Side-chain substitutions in a nanobody against a long-chain-fatty-acid–CoA ligase

The target is a long-chain-fatty-acid–CoA ligase from the bivalve group Pteriomorphia, possibly a single domain of the enzyme.

Target sequence: MLCTWKGENVSTTEVANIITTLPFIIDANVYGITVPGHDGRAGMASIILKDNEEMSVEKLNAIYNHLEQKLPKYARPIVLRFERKMRTTGTFKNQKGDLMKEGFDPNIVSDPMYYLSTEAKSYMPLDKESYHHMLQSKL

Starting nanobody: QVQLAESGGGLVQPGGSLRLSCSASGGDIRFFEMGWYRQAPGKQRELVASIGEGGGGRTNYADSVKGRFTISRDNVEKRVYLEMNNLKPEDTAVYYCNARGLTKSYWGQGTQVTVSS

Predicted structure:
Amino acid sequence: MLCTWKGENVSTTEVANIITTLPFIIDANVYGITVPGHDGRAGMASIILKDNEEMSVEKLNAIYNHLEQKLPKYARPIVLRFERKMRTTGTFKNQKGDLMKEGFDPNIVSDPMYYLSTEAKSYMPLDKESYHHMLQSKL
Amino acid sequence: QVQLAESGGGLVQPGGSLRLSCSASGGDIRFFEMGWYRQAPGKQRELVASIGEGGGGRTNYADSVKGRFTISRDNVEKRVYLEMNNLKPEDTAVYYCNARGLTKSYWGQGTQVTVSS
Repeated sequence: MLCTWKGENVSTTEVANIITTLPFIIDANVYGITVPGHDGRAGMASIILKDNEEMSVEKLNAIYNHLEQKLPKYARPIVLRFERKMRTTGTFKNQKGDLMKEGFDPNIVSDPMYYLSTEAKSYMPLDKESYHHMLQSKL
Repeated sequence: QVQLAESGGGLVQPGGSLRLSCSASGGDIRFFEMGWYRQAPGKQRELVASIGEGGGGRTNYADSVKGRFTISRDNVEKRVYLEMNNLKPEDTAVYYCNARGLTKSYWGQGTQVTVSS
């Protein structure tokens, strides 16, 4: 599937396939999001880790480095969302349409999220403060 | 895996205060939603307070403790705290620290809090 992110065509299937080659990831769903106050779409990925894996700085760095090596900058998801697996009542798998509608607002999305930081050379925690900063800065 | 150890429980009079501490090892608690649960004899374990991952900042409290209890975390020292003020006999329970990861939940062994008039 091709999507347009900041004027560039992006294969969401290709991006998802690249993400899932990482050994600690079981599944990835890649989609476009609208950033409030900005025109166009940007990339986001919702990721499920393999059983018994937990998030770490090492994994975030590994994802950043993997995507930097395999994808041009415009094709890299600017936000990662990590879905919690089978731990709560109402455990229906998120569908792409619902993921796109929820976006990346930490007041709406309770799953942990991380934003792309070329300064840090990693994905960094997306919280209310960094979300606010992203909306007011040049993305 | 993440291992959790609670401390700070004890016997206190109604209206008193306690501070529970949970120390973590074997993982980086920045990546876990941390929480305190309690279980009174003959009752089910219930959520007391939770605090979101890293800089998420989201906190949730049971209605029965709002305004009296405060959860906080120190990611550098790998500790989570529950400040309990204006304690009541109904707060008597074993208090458990919880770390909720992406794939598993991790629990401590619990610390007893007894509020006796």

The site combines an acidic loop around target E54, a basic stretch from R84 to R87, and nonpolar residues including L49, M55, F82 and P112. Initially, nanobody F31 in CDR1 and L102 in CDR3 cover nonpolar surface, while CDR3 hydrogen-bonds to target E54. Numbering is sequential along each chain, and residues belong to the nanobody unless marked as the target's. All structures and outcomes are computed, with no laboratory measurement behind them.

1. R30->T, in CDR1, scores level with the starting design, which remains the running best. Arginine only grazes target V57 and threonine makes no lasting contact, so little seems to be at stake.

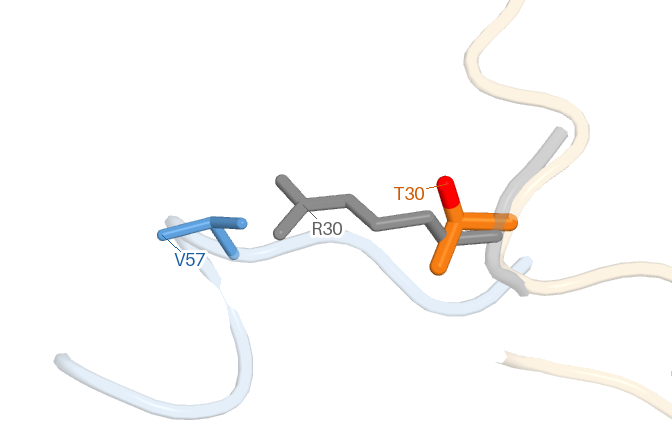
R30->T beside target V57, with the old side chain gray, the new one orange and target residues blue. In every panel, a dashed line is a polar contact in that particular model; a bond that most other predictions lack is treated as absent in the text.

2. F32->Y/E53->I/G57->D/T103->Y is expected to enhance affinity and becomes the running best. In CDR1, Y32 lies against target E54, as phenylalanine did. In CDR2, I53 trades a salt bridge with target R84 for nonpolar contact with target P112, and E33 takes up the bridge. D57 reaches target K128, where glycine had no steady contact. In CDR3, Y103 gives up threonine's hydrogen bonds to target E53 and E54, except the one from its own backbone to E54, but rests on target D51 and N52 and hydrogen-bonds to the latter. No single substitution can be credited from this variant.

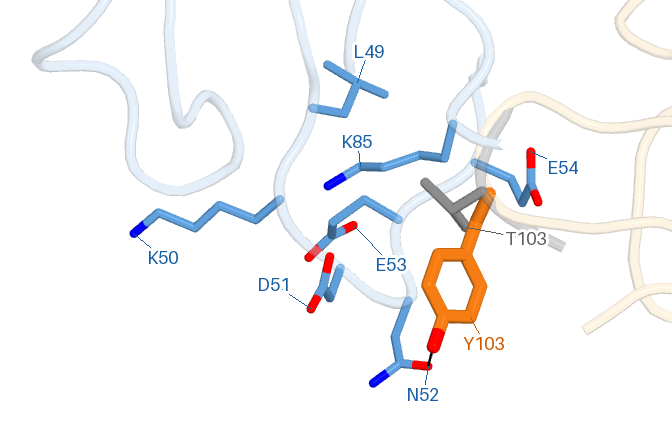
T103->Y with target residues L49 to E54 and K85.

3. R30->F/Y32->F/D57->E/Y103->I scores far below the running best. F30 gains contact with target P125, but F32 and E57 now only brush target E54 and K128, respectively. I103 leaves target D51 and N52 for E54 and K85. L102 also loses target M55, and Y106 its packing on target E54, suggesting a generally looser fit.

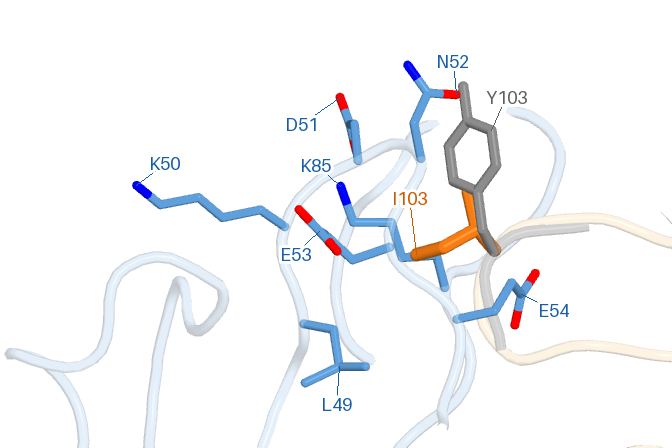
Y103->I with target residues L49 to E54 and K85.

4. G101->T is expected to reduce affinity sharply, and no reliable binding pose emerges. This CDR3 glycine lightly touches target E54 and R84. A branched side chain may not fit between them, or the loop may need glycine's backbone freedom.

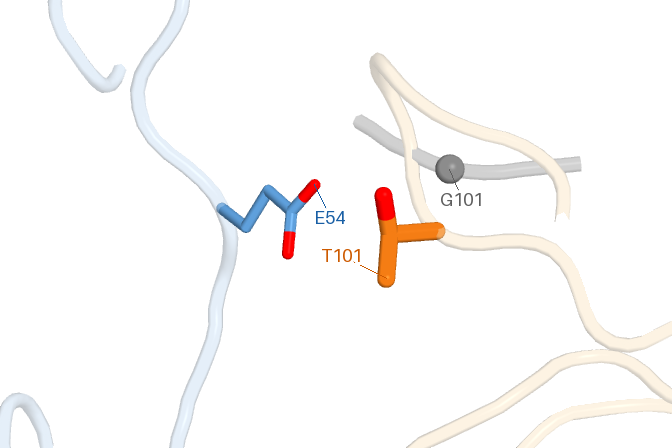
G101->T beside target E54.

5. R30->T/Y32->K/D57->S/Y106->F scores far below the running best. The nanobody shifts: T30 hydrogen-bonds to target M55 and Y114, K32 moves from target E54 to P112, and S57 stays on target K128. F106 loses tyrosine's hydrogen bond and packing with target E54, and F31 leaves target M55, S56 and V57. The new contacts apparently do not replace the old.

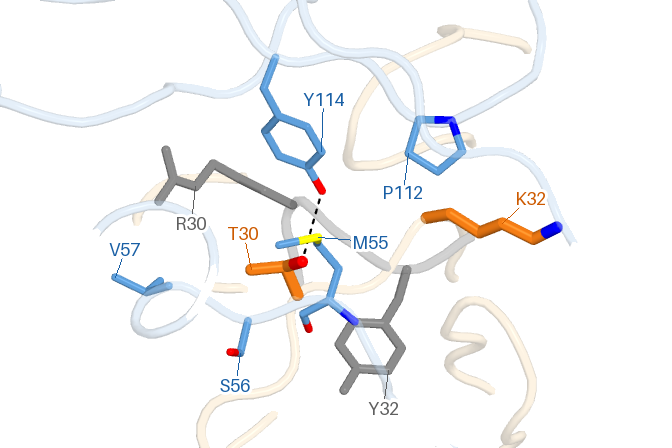
R30->T and Y32->K with target M55, S56, V57, P112 and Y114, the old nanobody overlaid on the new pose.

6. I53->S/R58->K/R100->Y/Y103->T is expected to reduce affinity. S53 exchanges packing on target P112 for a hydrogen bond to target R84, which loses its bridge with E33. K58 lacks arginine's hydrogen bond to the target P106 backbone. Y100 removes a positive charge beside target R84 and spreads over target R84, M86 and R87, while T103 recovers its original hydrogen bonds but leaves target D51. These losses could mask a useful substitution.

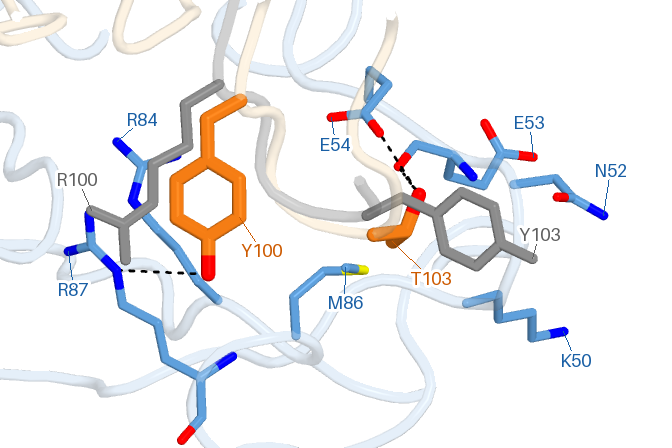
Y103->T and R100->Y with target K50, N52, E53, E54, R84, M86 and R87.

7. R30->Q scores far below the running best. Glutamine, like arginine, hardly touches the target, so local contacts do not explain the drop. Elsewhere, E33 loses its bridge to target R84, L102 its contact with target M55, and K104 its backbone hydrogen bond to target E54.

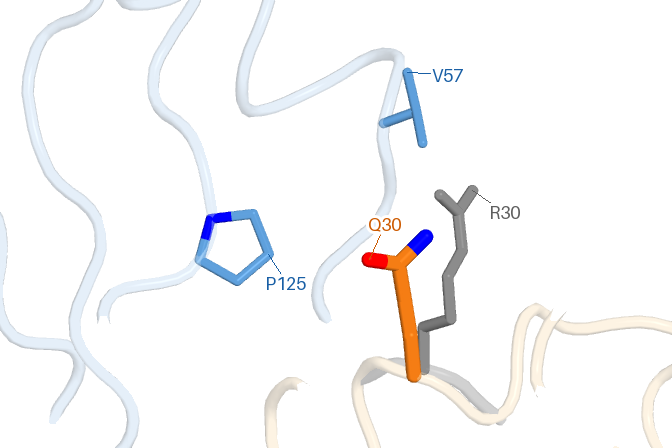
R30->Q near target V57 and P125.

8. R100->M is expected to enhance affinity, giving a new running best. In CDR3, arginine places a positive charge against target R84. Methionine keeps the packing without the charge and adds a backbone hydrogen bond to that residue, so relief of repulsion is a likely contributor. F31 also gains target P125, and I53 gains target Y114 and P125.

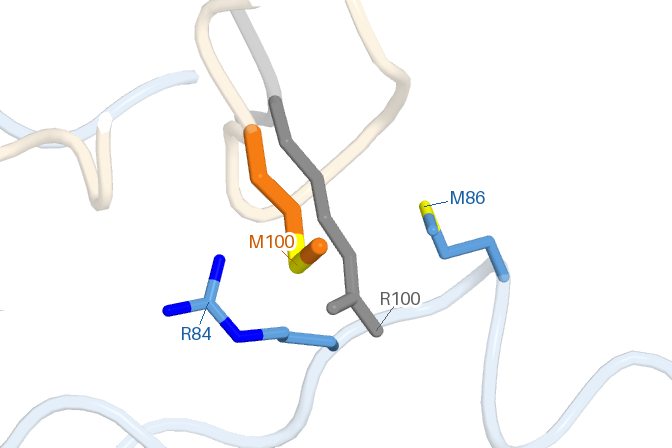
R100->M beside target R84 and M86.

9. I53->T/D57->E/R58->L/M100->E scores far below the running best and yields no dependable pose. It alters I53 on the nonpolar patch, D57 with its hydrogen bonds to the backbone of target K128 and E129, and R58 with its bond to target P106. Glutamate at 100 might seem suited to target R84, but its effect cannot be separated from the others.

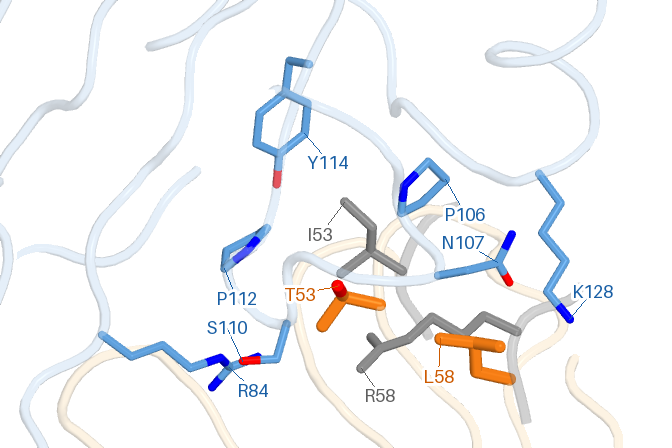
I53->T and R58->L with target R84, P106, N107, S110, P112, Y114 and K128.

10. Y103->T, this time alone, is expected to reduce affinity. Threonine restores hydrogen bonds to target E53 and E54 but gives up the ring's packing on target D51 and N52, and I53 slips off target P112 and Y114. Broad aromatic contact here appears to be worth more than the extra hydrogen bonds.

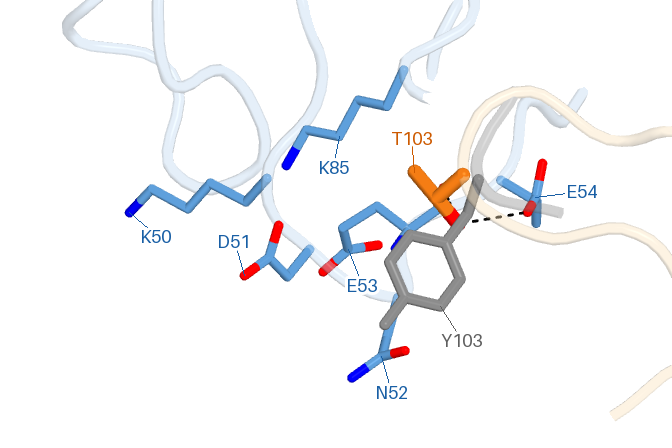
Y103->T with target residues K50 to E54 and K85.

11. R30->P leaves predicted affinity about unchanged and is not carried forward. Arginine's faint contacts with target V57 and M124 disappear. Nearby D28 gains target S56 and V57 while R58 loses its bond to target P106, changes that may offset each other.

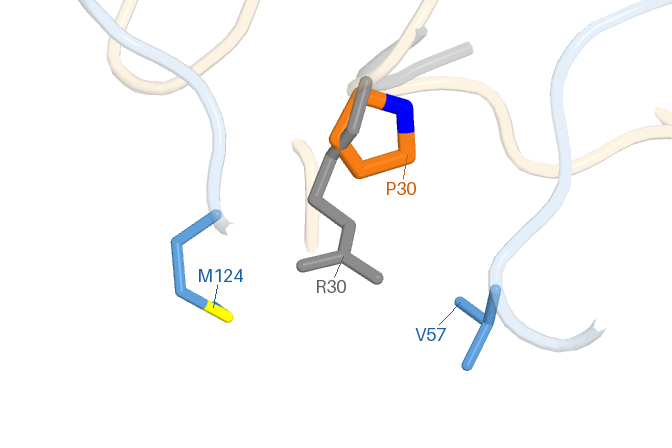
R30->P near target V57 and M124.

12. Y106->F scores below the running best. The CDR3 ring still lies on target E54, but without its hydroxyl it cannot hydrogen-bond to that residue. Y32 also loses contact with target E54, suggesting that the bond helps organize this part of the interface.

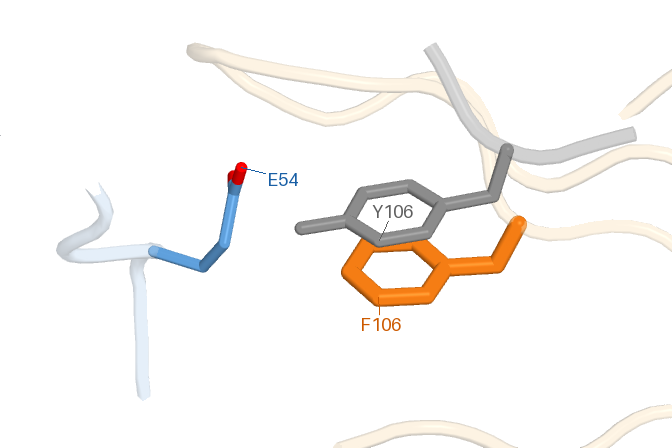
Y106->F beside target E54.

13. R30->Q, now alongside M100, is expected to enhance affinity and becomes the running best. Glutamine merely grazes target P125, where arginine grazed target V57 and M124, so the contacts offer no clear reason. The same substitution scored far lower alongside R100 in variant 7, so its effect may depend on context or partly reflect variability in the prediction.

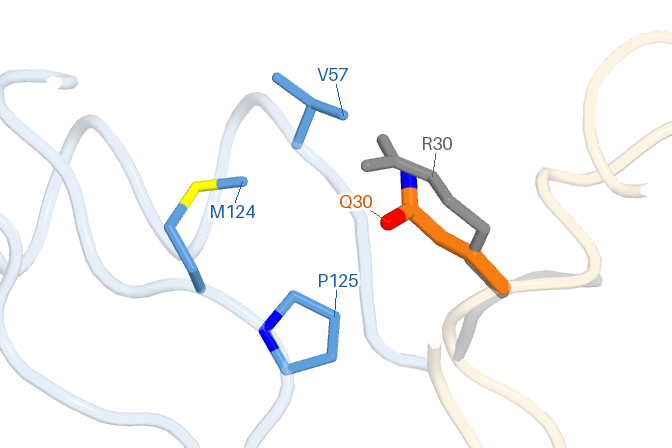
R30->Q near target V57, M124 and P125.

14. Y32->T is expected to reduce affinity greatly, with no credible pose. Tyrosine here, like the original phenylalanine, packs on target E54, and threonine is probably too small to give the same support.

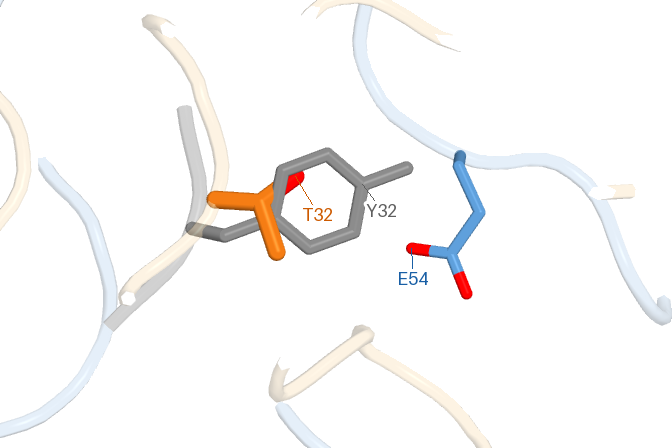
Y32->T beside target E54.

15. G54->Q, in CDR2, scores below the running best. Glycine skims target P125 and D127, and glutamine makes only glancing contacts with target P112, M113, L126 and D127. F31 loses target P125, and I53 loses target Y114 and P125, as though the added bulk pushes them away.

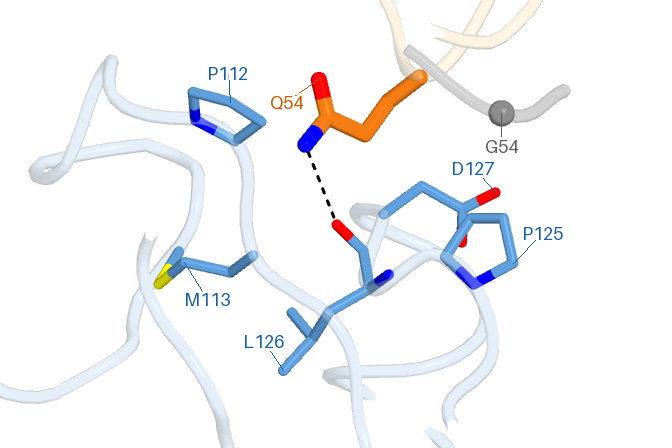
G54->Q with target P112, M113, P125, L126 and D127.

The best design is variant 13, carrying R30->Q/F32->Y/E53->I/G57->D/R100->M/T103->Y. It scores far above the start, and its interface is predicted with confidence.

Final nanobody: QVQLAESGGGLVQPGGSLRLSCSASGGDIQFYEMGWYRQAPGKQRELVASIGIGGGDRTNYADSVKGRFTISRDNVEKRVYLEMNNLKPEDTAVYYCNAMGLYKSYWGQGTQVTVSS

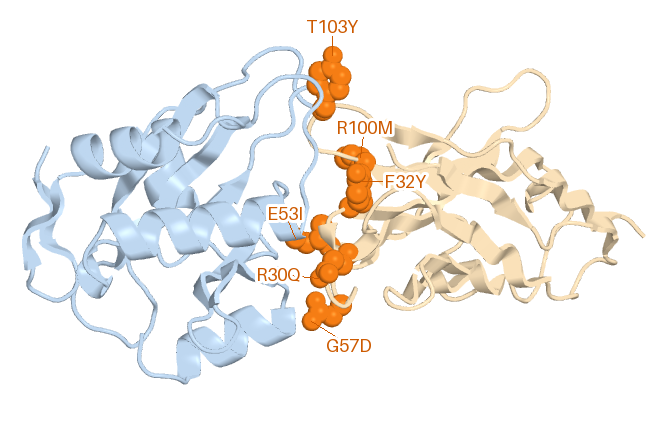
The final complex, with the target pale blue, the nanobody pale orange and side chains that differ from the start as orange spheres.

The predictions favor a binder that surrounds target E54, with an aromatic ring at 32, the tyrosine hydroxyl at 106 and backbone hydrogen bonds from 102 to 104. Tyrosine at 103 extends this contact to target D51 and N52. Beside target R84, they favor uncharged methionine over arginine at 100, with E33 supplying a salt bridge.

Nonpolar contact comes from F31 around target M55, V57, L60 and Y114, I53 on target P112, Y114 and P125, and L102 on target L49, M55, F82 and P112. D57 and R58 add hydrogen bonds to the target backbone. None of these five positions is tested alone, so their roles rest mainly on the modelled contacts.

The predictions disfavor replacing G54 or G101 with larger residues, putting threonine at 32 or 103, and removing the hydroxyl at 106. Position 30 lies at the rim, and glutamine is favored there only in the design that also carries M100.